# Mutating a nanobody against the ribosome hibernation factor Hpf

The target was Hpf from Oleiagrimonas sp., a protein that helps bacteria keep idle ribosomes dormant. The site was a mostly helical surface mixing charged and hydrophobic side chains.

Target sequence: MQLNVTGHHIEVTESLRDYINSKFERLERHFDKVTSVNVILNVEKHDQKAEATLNLKGNKIFAEAINGDMYASIDALIDKLDRQICKHKEKITDHHRSEGGLKKQEQIEDQI

Starting nanobody: EVQLVESGGGLVQAGGSLRLSCVASGIDISDGFVAWYRQPPGNERDWVATIYKTKTWYADSVKGRFTVSRDNAKNTLYLQMNSLEPEDTATYYCWDWDNKIWGQGTLVTVSS

Modelled complex:
């Protein structure tokens, strides 16, 4: 998984980068094939914004979060991405069931 | 039942020390992101410290004074708080980011 972190009006310290890397490493375990992540951190006055685009198997997942502390913004960002990964898995599962004749067969047999 | 239970809070004089504990039941906190937050009276909940595997991160306001650690054998998260100041007065909460579970909180009061 390739991870890019860009800062606008904020220096991306080693501590901050390590936190982001560790959070996205944890997120990678929910997806078999996350190819790349592009994170943009932006500071304007009192707004600490974190946004990311996650690329996986021809799909993109985008989220953003704003808080008064950048670590809090990153946590909120990751939570949104995790929720969207869960939704993505549900959509894949629903497509598989809709296309699978075997699933309809099993339903009929189970309803005796 | 799945829960996080904080303890070790109390009244302490400025310059003193306290050690908070967070015992997890029904979940294993040894491999995930676990954190301490605090809520000062009449304020929002603020991030304090996070541990993941052997890595730790701290809010600037507590860096060098607080130490987060974990005992995997006891399924327990700790917060060692040294050189306490009146502004550290808050209810301290344990947060398991992976399972999205908060503890009930433990009150720390630092008197001048």

Residues are numbered sequentially along each chain, without an antibody numbering scheme. All structures and binding outcomes here were computed, and none is an experimental finding.

## 1. Lys53Ala

With Lys53Ala in CDR2, predicted binding came out weaker than for the starting design. Lysine had formed a salt bridge with target Glu25, whereas the short, uncharged alanine made no lasting contact.

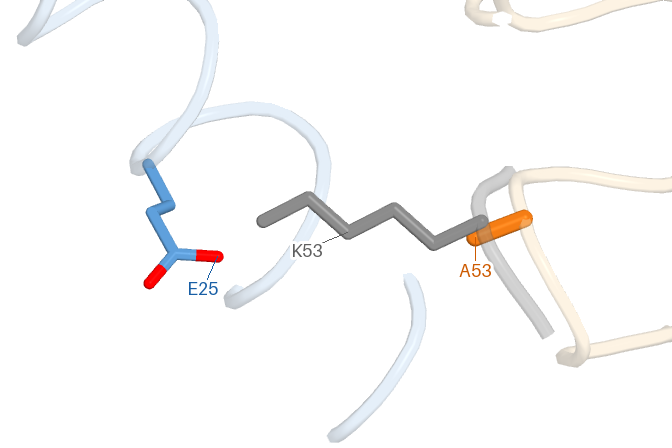
Lys53Ala near target Glu25, with the old side chain gray, the new one orange and target residues blue. Only one of the repeated predictions is pictured each time, with dashes for its possible hydrogen bonds; some don't hold up in repeat predictions, and the text doesn't count them.

## 2. Asp31Glu

Asp31Glu in CDR1 brought no real change in predicted affinity and was not kept. Both acids hydrogen-bonded to target Arg26 through their backbone, which may explain why extra length mattered little.

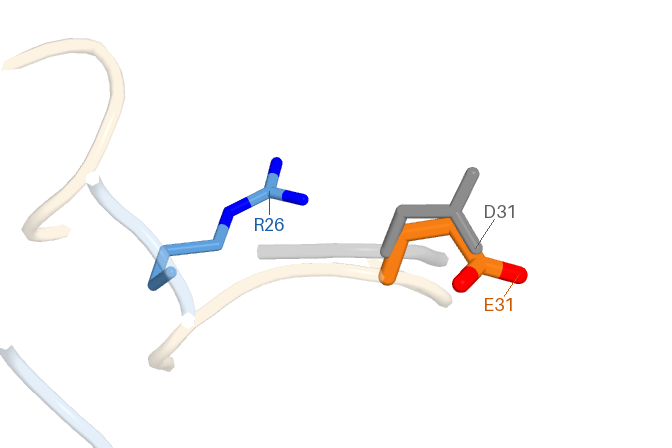
Asp31Glu beside target Arg26.

## 3. Trp57Leu

With Trp57Leu in CDR2, the binder was predicted to bind far less tightly. Tryptophan had hydrogen-bonded to the backbone of target Ser15 and lain against Asp18, Tyr19, Ser22 and Tyr71. Leucine has neither the broad ring nor the donor, and the mutant could not be placed reliably.

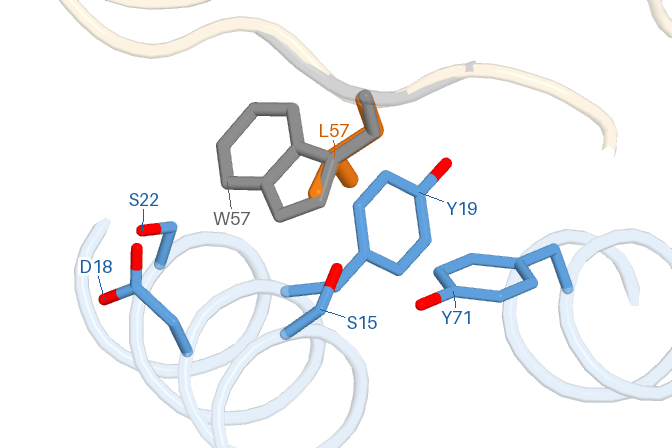
Trp57Leu overlaid on the earlier pose, with target Ser15, Asp18, Tyr19 and Tyr71.

## 4. Gly32Trp

The CDR1 mutant Gly32Trp engaged the target far less strongly in the model. Both residues only grazed target Arg26, but binder Trp97 stopped packing against target Lys23 and Asp79, suggesting that the bulk disturbed neighboring loops.

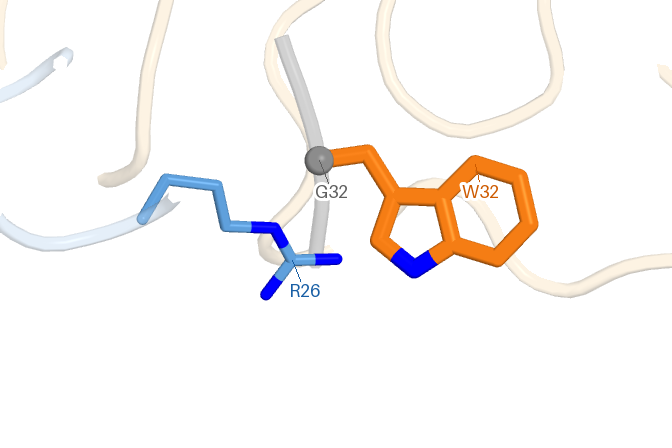
Gly32Trp beside target Arg26.

## 5. Lys55Val

When CDR2 carried Lys55Val, predicted affinity fell sharply. Lysine had rested against target Asp18 and formed a salt bridge with it. The valine mutant had no dependable binding arrangement, leaving it unclear whether charge or loop shape was responsible.

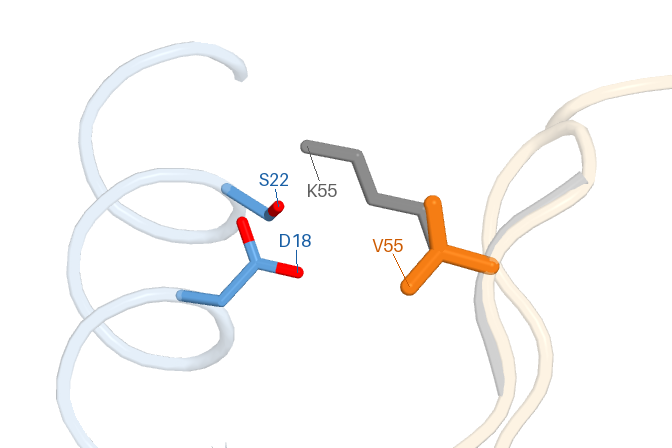
Lys55Val overlaid on the earlier pose, with target Asp18 and Ser22.

## 6. Asp98Trp

With Asp98Trp in CDR3, computed binding came out much weaker. A salt bridge to target Arg26 gave way to packing against Arg26, Leu27 and His30, and binder Trp97 lost its packing on target Asp79. The added surface apparently could not replace the charge pair.

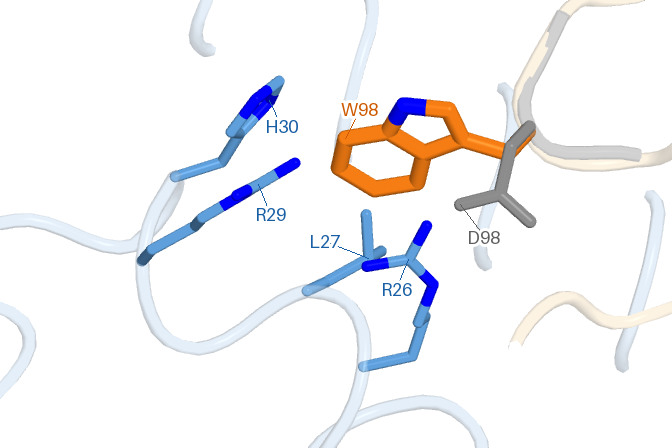
Asp98Trp among target Arg26, Leu27, Arg29 and His30.

## 7. Thr50Ile

Thr50Ile in CDR2 improved predicted affinity and became the best design so far. Both side chains sat against target Tyr19, whose ring plausibly suited the more hydrophobic isoleucine.

In the binder's framework, Trp47 gained a hydrogen bond to target Asp69. Meanwhile, binder Trp97 stopped packing against target Asp79, and binder Lys55 lost its contacts with target Asp18. That salt bridge therefore seemed dispensable, and its loss alone probably did not explain Lys55Val.

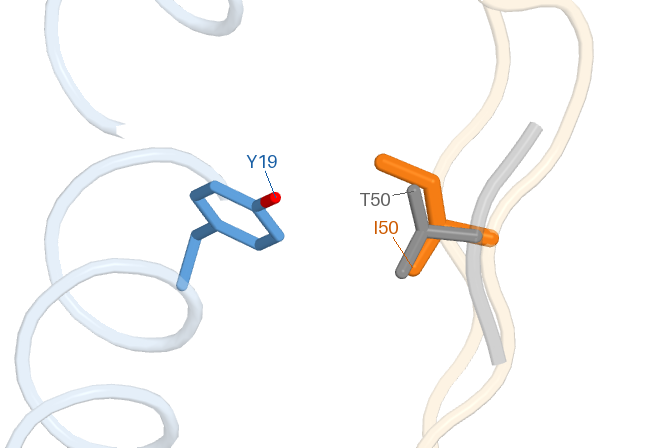
Thr50Ile beside target Tyr19.

## 8. Trp57Met

With Trp57Met added to the Ile50 design, the binder was predicted to bind far less tightly. Tryptophan had covered target Ser15, Asp18, Tyr19 and Tyr71, while the mutant yielded no trustworthy complex. Flexible methionine was presumably a poor substitute for a rigid, hydrogen-bonding ring.

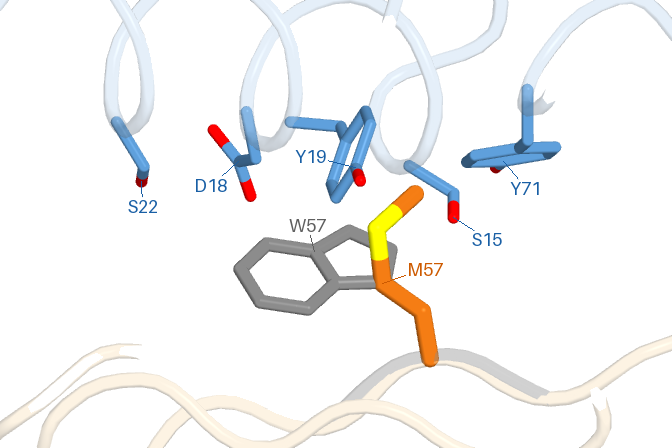
Trp57Met overlaid on the earlier pose, with target Ser15, Asp18, Tyr19 and Tyr71.

## 9. Trp57Tyr

The Trp57Tyr mutant was predicted to engage much less strongly than the best design so far. Its position on the target was uncertain. Tyrosine is aromatic and can donate a hydrogen bond, but its geometry may not have reproduced tryptophan's bond to target Ser15.

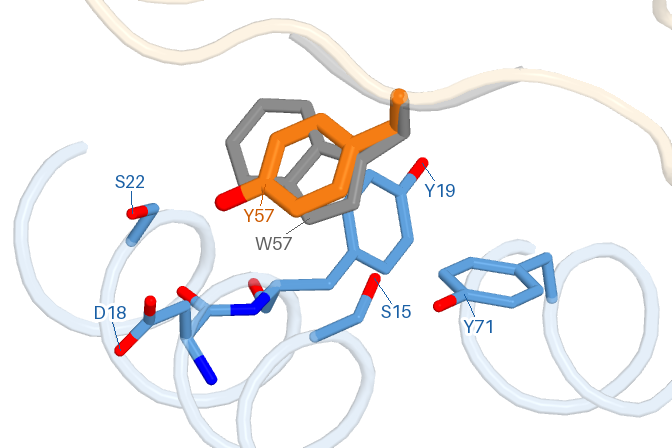
Trp57Tyr overlaid on the earlier pose, with target Ser15, Asp18, Tyr19 and Tyr71.

## 10. Phe33Trp

When CDR1 carried Phe33Trp, predicted affinity dropped steeply. Phenylalanine had nestled among target Tyr19, Ser22, Lys23 and Arg26, and tryptophan kept all but Arg26. Binder Trp97 gained contact with target His30, but the binder's Trp57 left target Tyr71 and its Lys100 lost a salt bridge to target Asp79. The larger ring probably pushed the interface out of register.

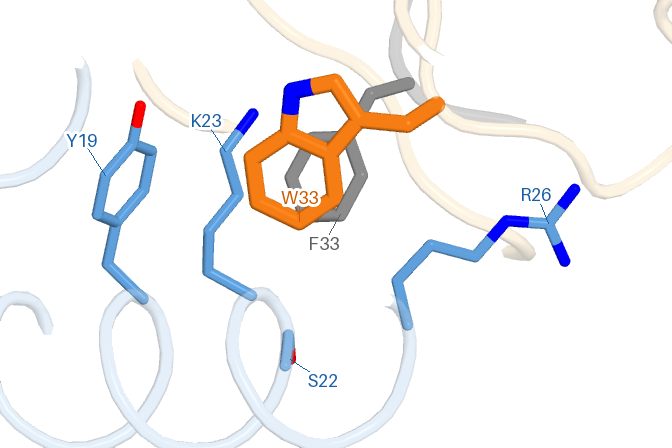
Phe33Trp among target Tyr19, Ser22, Lys23 and Arg26.

## 11. Asp31Gln

With Asp31Gln, predicted binding came out stronger, and the mutation joined Ile50 in the best design so far. Aspartate had only brushed target Arg26 in the Ile50 design. Glutamine restored the backbone hydrogen bond, although binder Trp97 stopped packing against that arginine.

Glutamate had made the same bond in the starting design without a gain, so the contacts did not fully explain this result. Removing the negative charge may have helped.

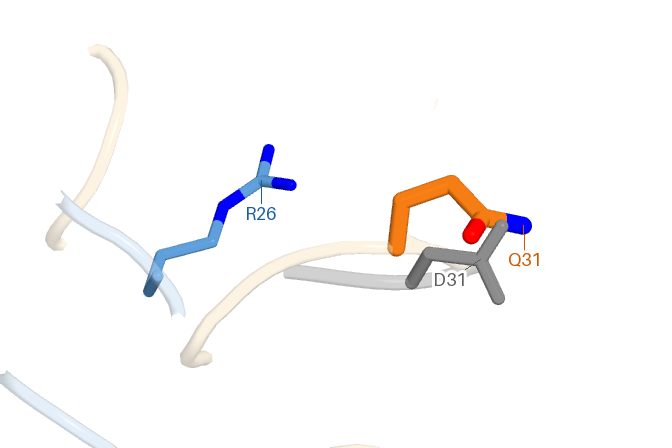
Asp31Gln beside target Arg26.

## 12. Trp97Ile

Trp97Ile in CDR3 caused a large decline in predicted affinity from the Gln31/Ile50 design. Tryptophan had packed against target Lys23, Leu27 and Ile78 and hydrogen-bonded to Asp79. Isoleucine merely skimmed target Tyr19, Lys23 and Asp75, probably being too small to fill the space.

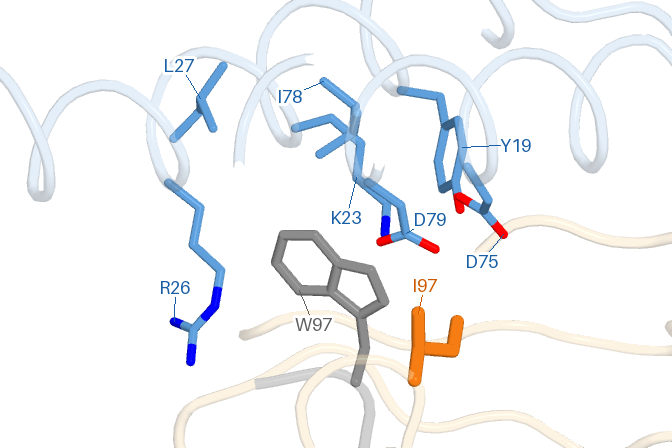
Trp97Ile with target Tyr19, Lys23, Leu27, Asp75, Ile78 and Asp79.

## 13. Phe33Tyr

With Phe33Tyr, the binder was expected to bind far less tightly. No convincing arrangement replaced phenylalanine's fit against target Tyr19, Ser22, Lys23 and Arg26. The only addition was a hydroxyl, suggesting little room for extra size or polarity.

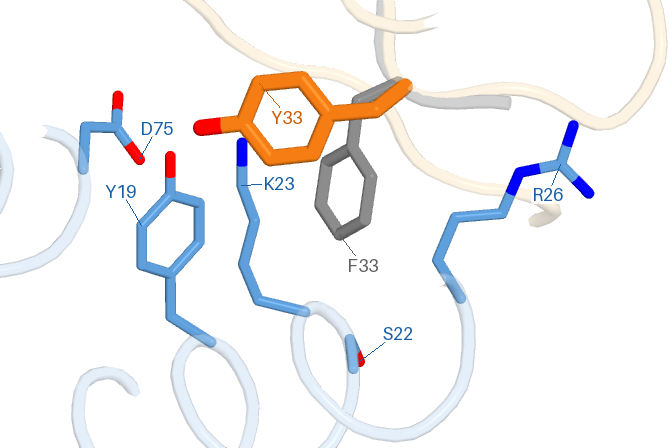
Phe33Tyr overlaid on the earlier pose, with target Tyr19, Ser22, Lys23, Arg26 and Asp75.

## 14. Trp57Phe

The Trp57Phe mutant engaged the target far less strongly in the model. Phenylalanine still touched target Asp18 and Tyr19 but gave up Tyr71 and Ser15, including the hydrogen bond. The binder shifted, and its Trp97 left target Lys23. Aromatic character alone seemed insufficient here.

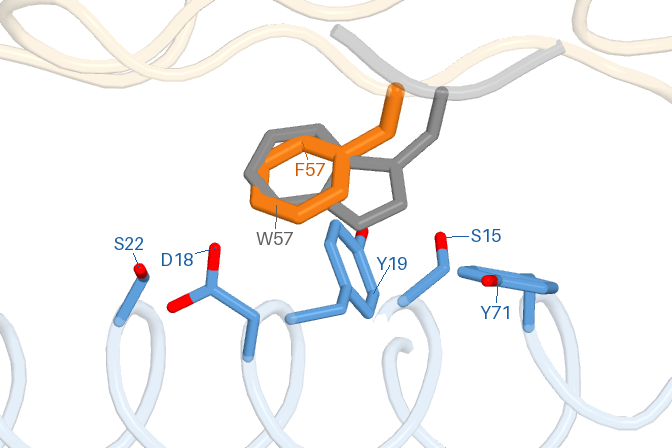
Trp57Phe among target Ser15, Asp18, Tyr19 and Tyr71.

## 15. Phe33Asp

When the binder carried Phe33Asp, predicted affinity fell sharply. The mutant could not be positioned with confidence. Although target Lys23 and Arg26 are positive, a small acid presumably could not replace a ring's packing against them and Tyr19.

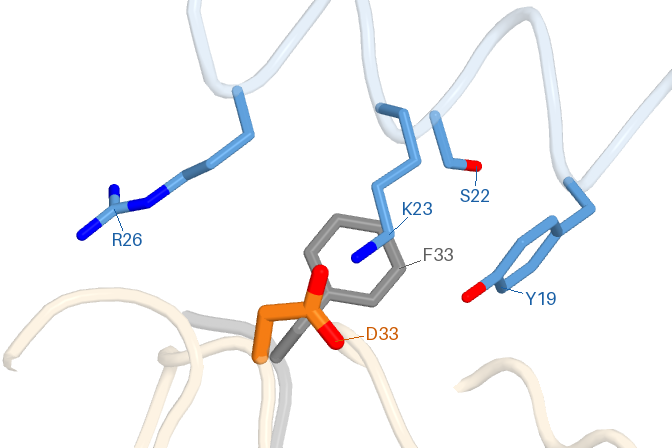
Phe33Asp overlaid on the earlier pose, with target Tyr19, Ser22, Lys23 and Arg26.

## 16. Gly32Trp with Gln31 and Ile50

With Gly32Trp in this background, computed binding came out much weaker than for the best design so far. Tryptophan now packed against target Arg26, which glycine had hardly reached. That contact did not explain the loss, which may have reflected strain within CDR1.

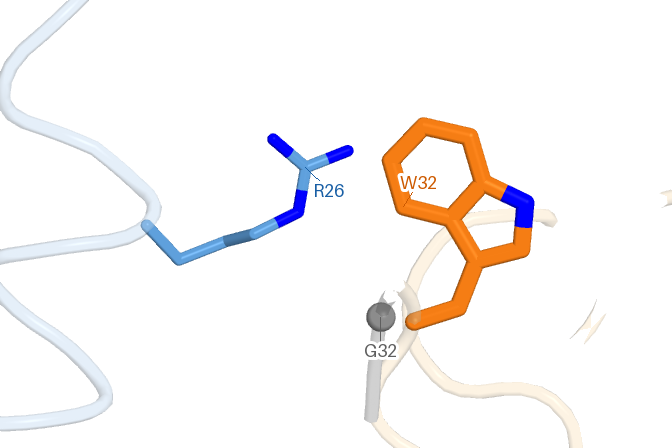
Gly32Trp next to target Arg26.

## 17. Tyr52His

Tyr52His in CDR2 produced a large decline in predicted affinity. Tyrosine had leaned on target Ser22 and Arg26 and hydrogen-bonded to Glu25. The shorter histidine made only glancing contact with Ser22 and Arg26, and binder Lys53 also lost its salt bridge. Tyrosine's reach probably supported both links to target Glu25.

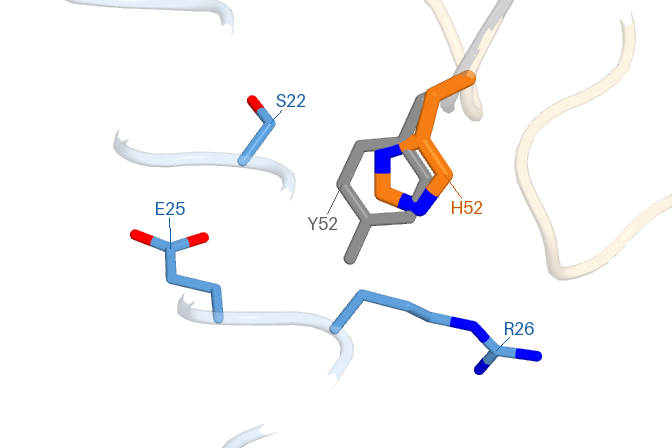
Tyr52His among target Ser22, Glu25 and Arg26.

## 18. Gly32Gln

With Gly32Gln, the binder was predicted to bind far less tightly. Glutamine, like glycine, scarcely touched target Arg26, and binder Lys53 lost its bridge to target Glu25. Together with Gly32Trp, this suggested that the loop relied on glycine's small size or backbone freedom.

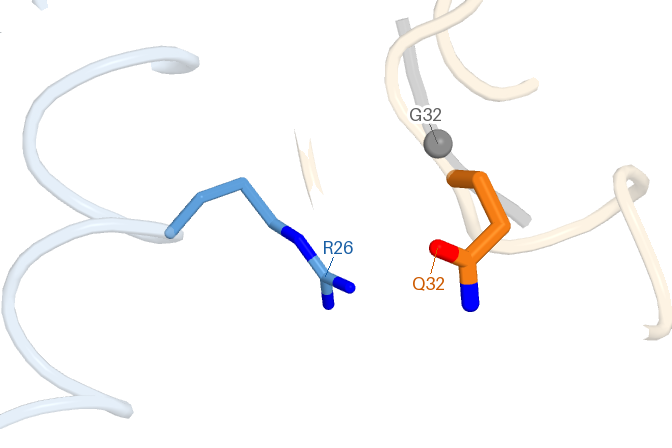
Gly32Gln beside target Arg26.

## 19. Trp97Phe

The Trp97Phe mutant was predicted to engage about as strongly as the best design so far and was not kept. Phenylalanine packed against target Asp75 in place of Lys23, Leu27 and Ile78, and made no hydrogen bond to Asp79. Given the isoleucine result, an aromatic ring may have mattered more than any particular contact.

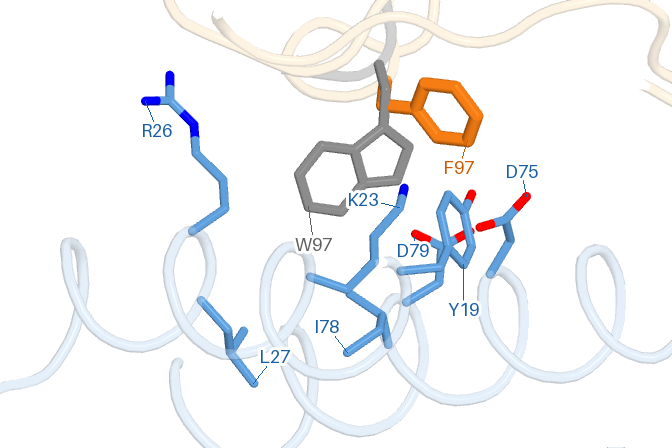
Trp97Phe with target Lys23, Leu27, Asp75, Ile78 and Asp79.

## The final design and what Hpf wants

The best design overall carried Thr50Ile and Asp31Gln. It had a confidently modelled interface and was predicted to bind far better than the starting nanobody.

Final sequence: EVQLVESGGGLVQAGGSLRLSCVASGIDISQGFVAWYRQPPGNERDWVAIIYKTKTWYADSVKGRFTVSRDNAKNTLYLQMNSLEPEDTATYYCWDWDNKIWGQGTLVTVSS

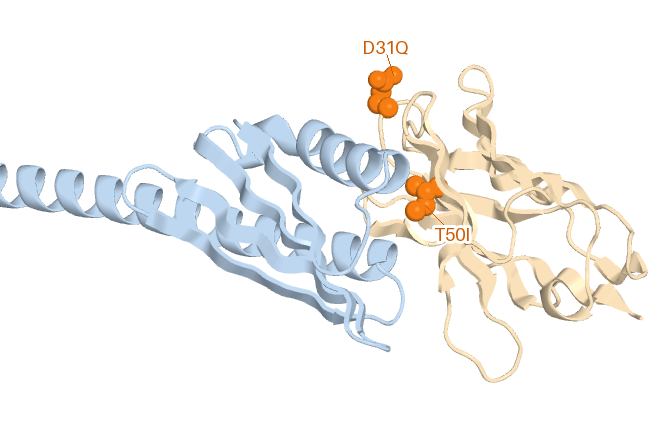
The final complex, with the target pale blue, the binder pale orange and the mutated side chains as orange spheres.

The predictions favored an aromatic core on the binder: tryptophan at 57 to span target Ser15 to Tyr71, phenylalanine at 33 between target Tyr19 and Arg26, and tyrosine at 52 to reach target Glu25. Position 97 accepted either tryptophan or phenylalanine. Hydrophobic isoleucine was preferred at 50, against target Tyr19, and neutral glutamine at 31.

Around that core, they favored keeping charge pairs from binder Lys53 to target Glu25 and from binder Asp98 to target Arg26. Binder Lys100 and Trp47 also contacted the target but were never mutated.

The changes to avoid, by these predictions, were large side chains at binder Gly32, valine at 55, isoleucine at 97 and even similar-looking rings at 33, 52 and 57.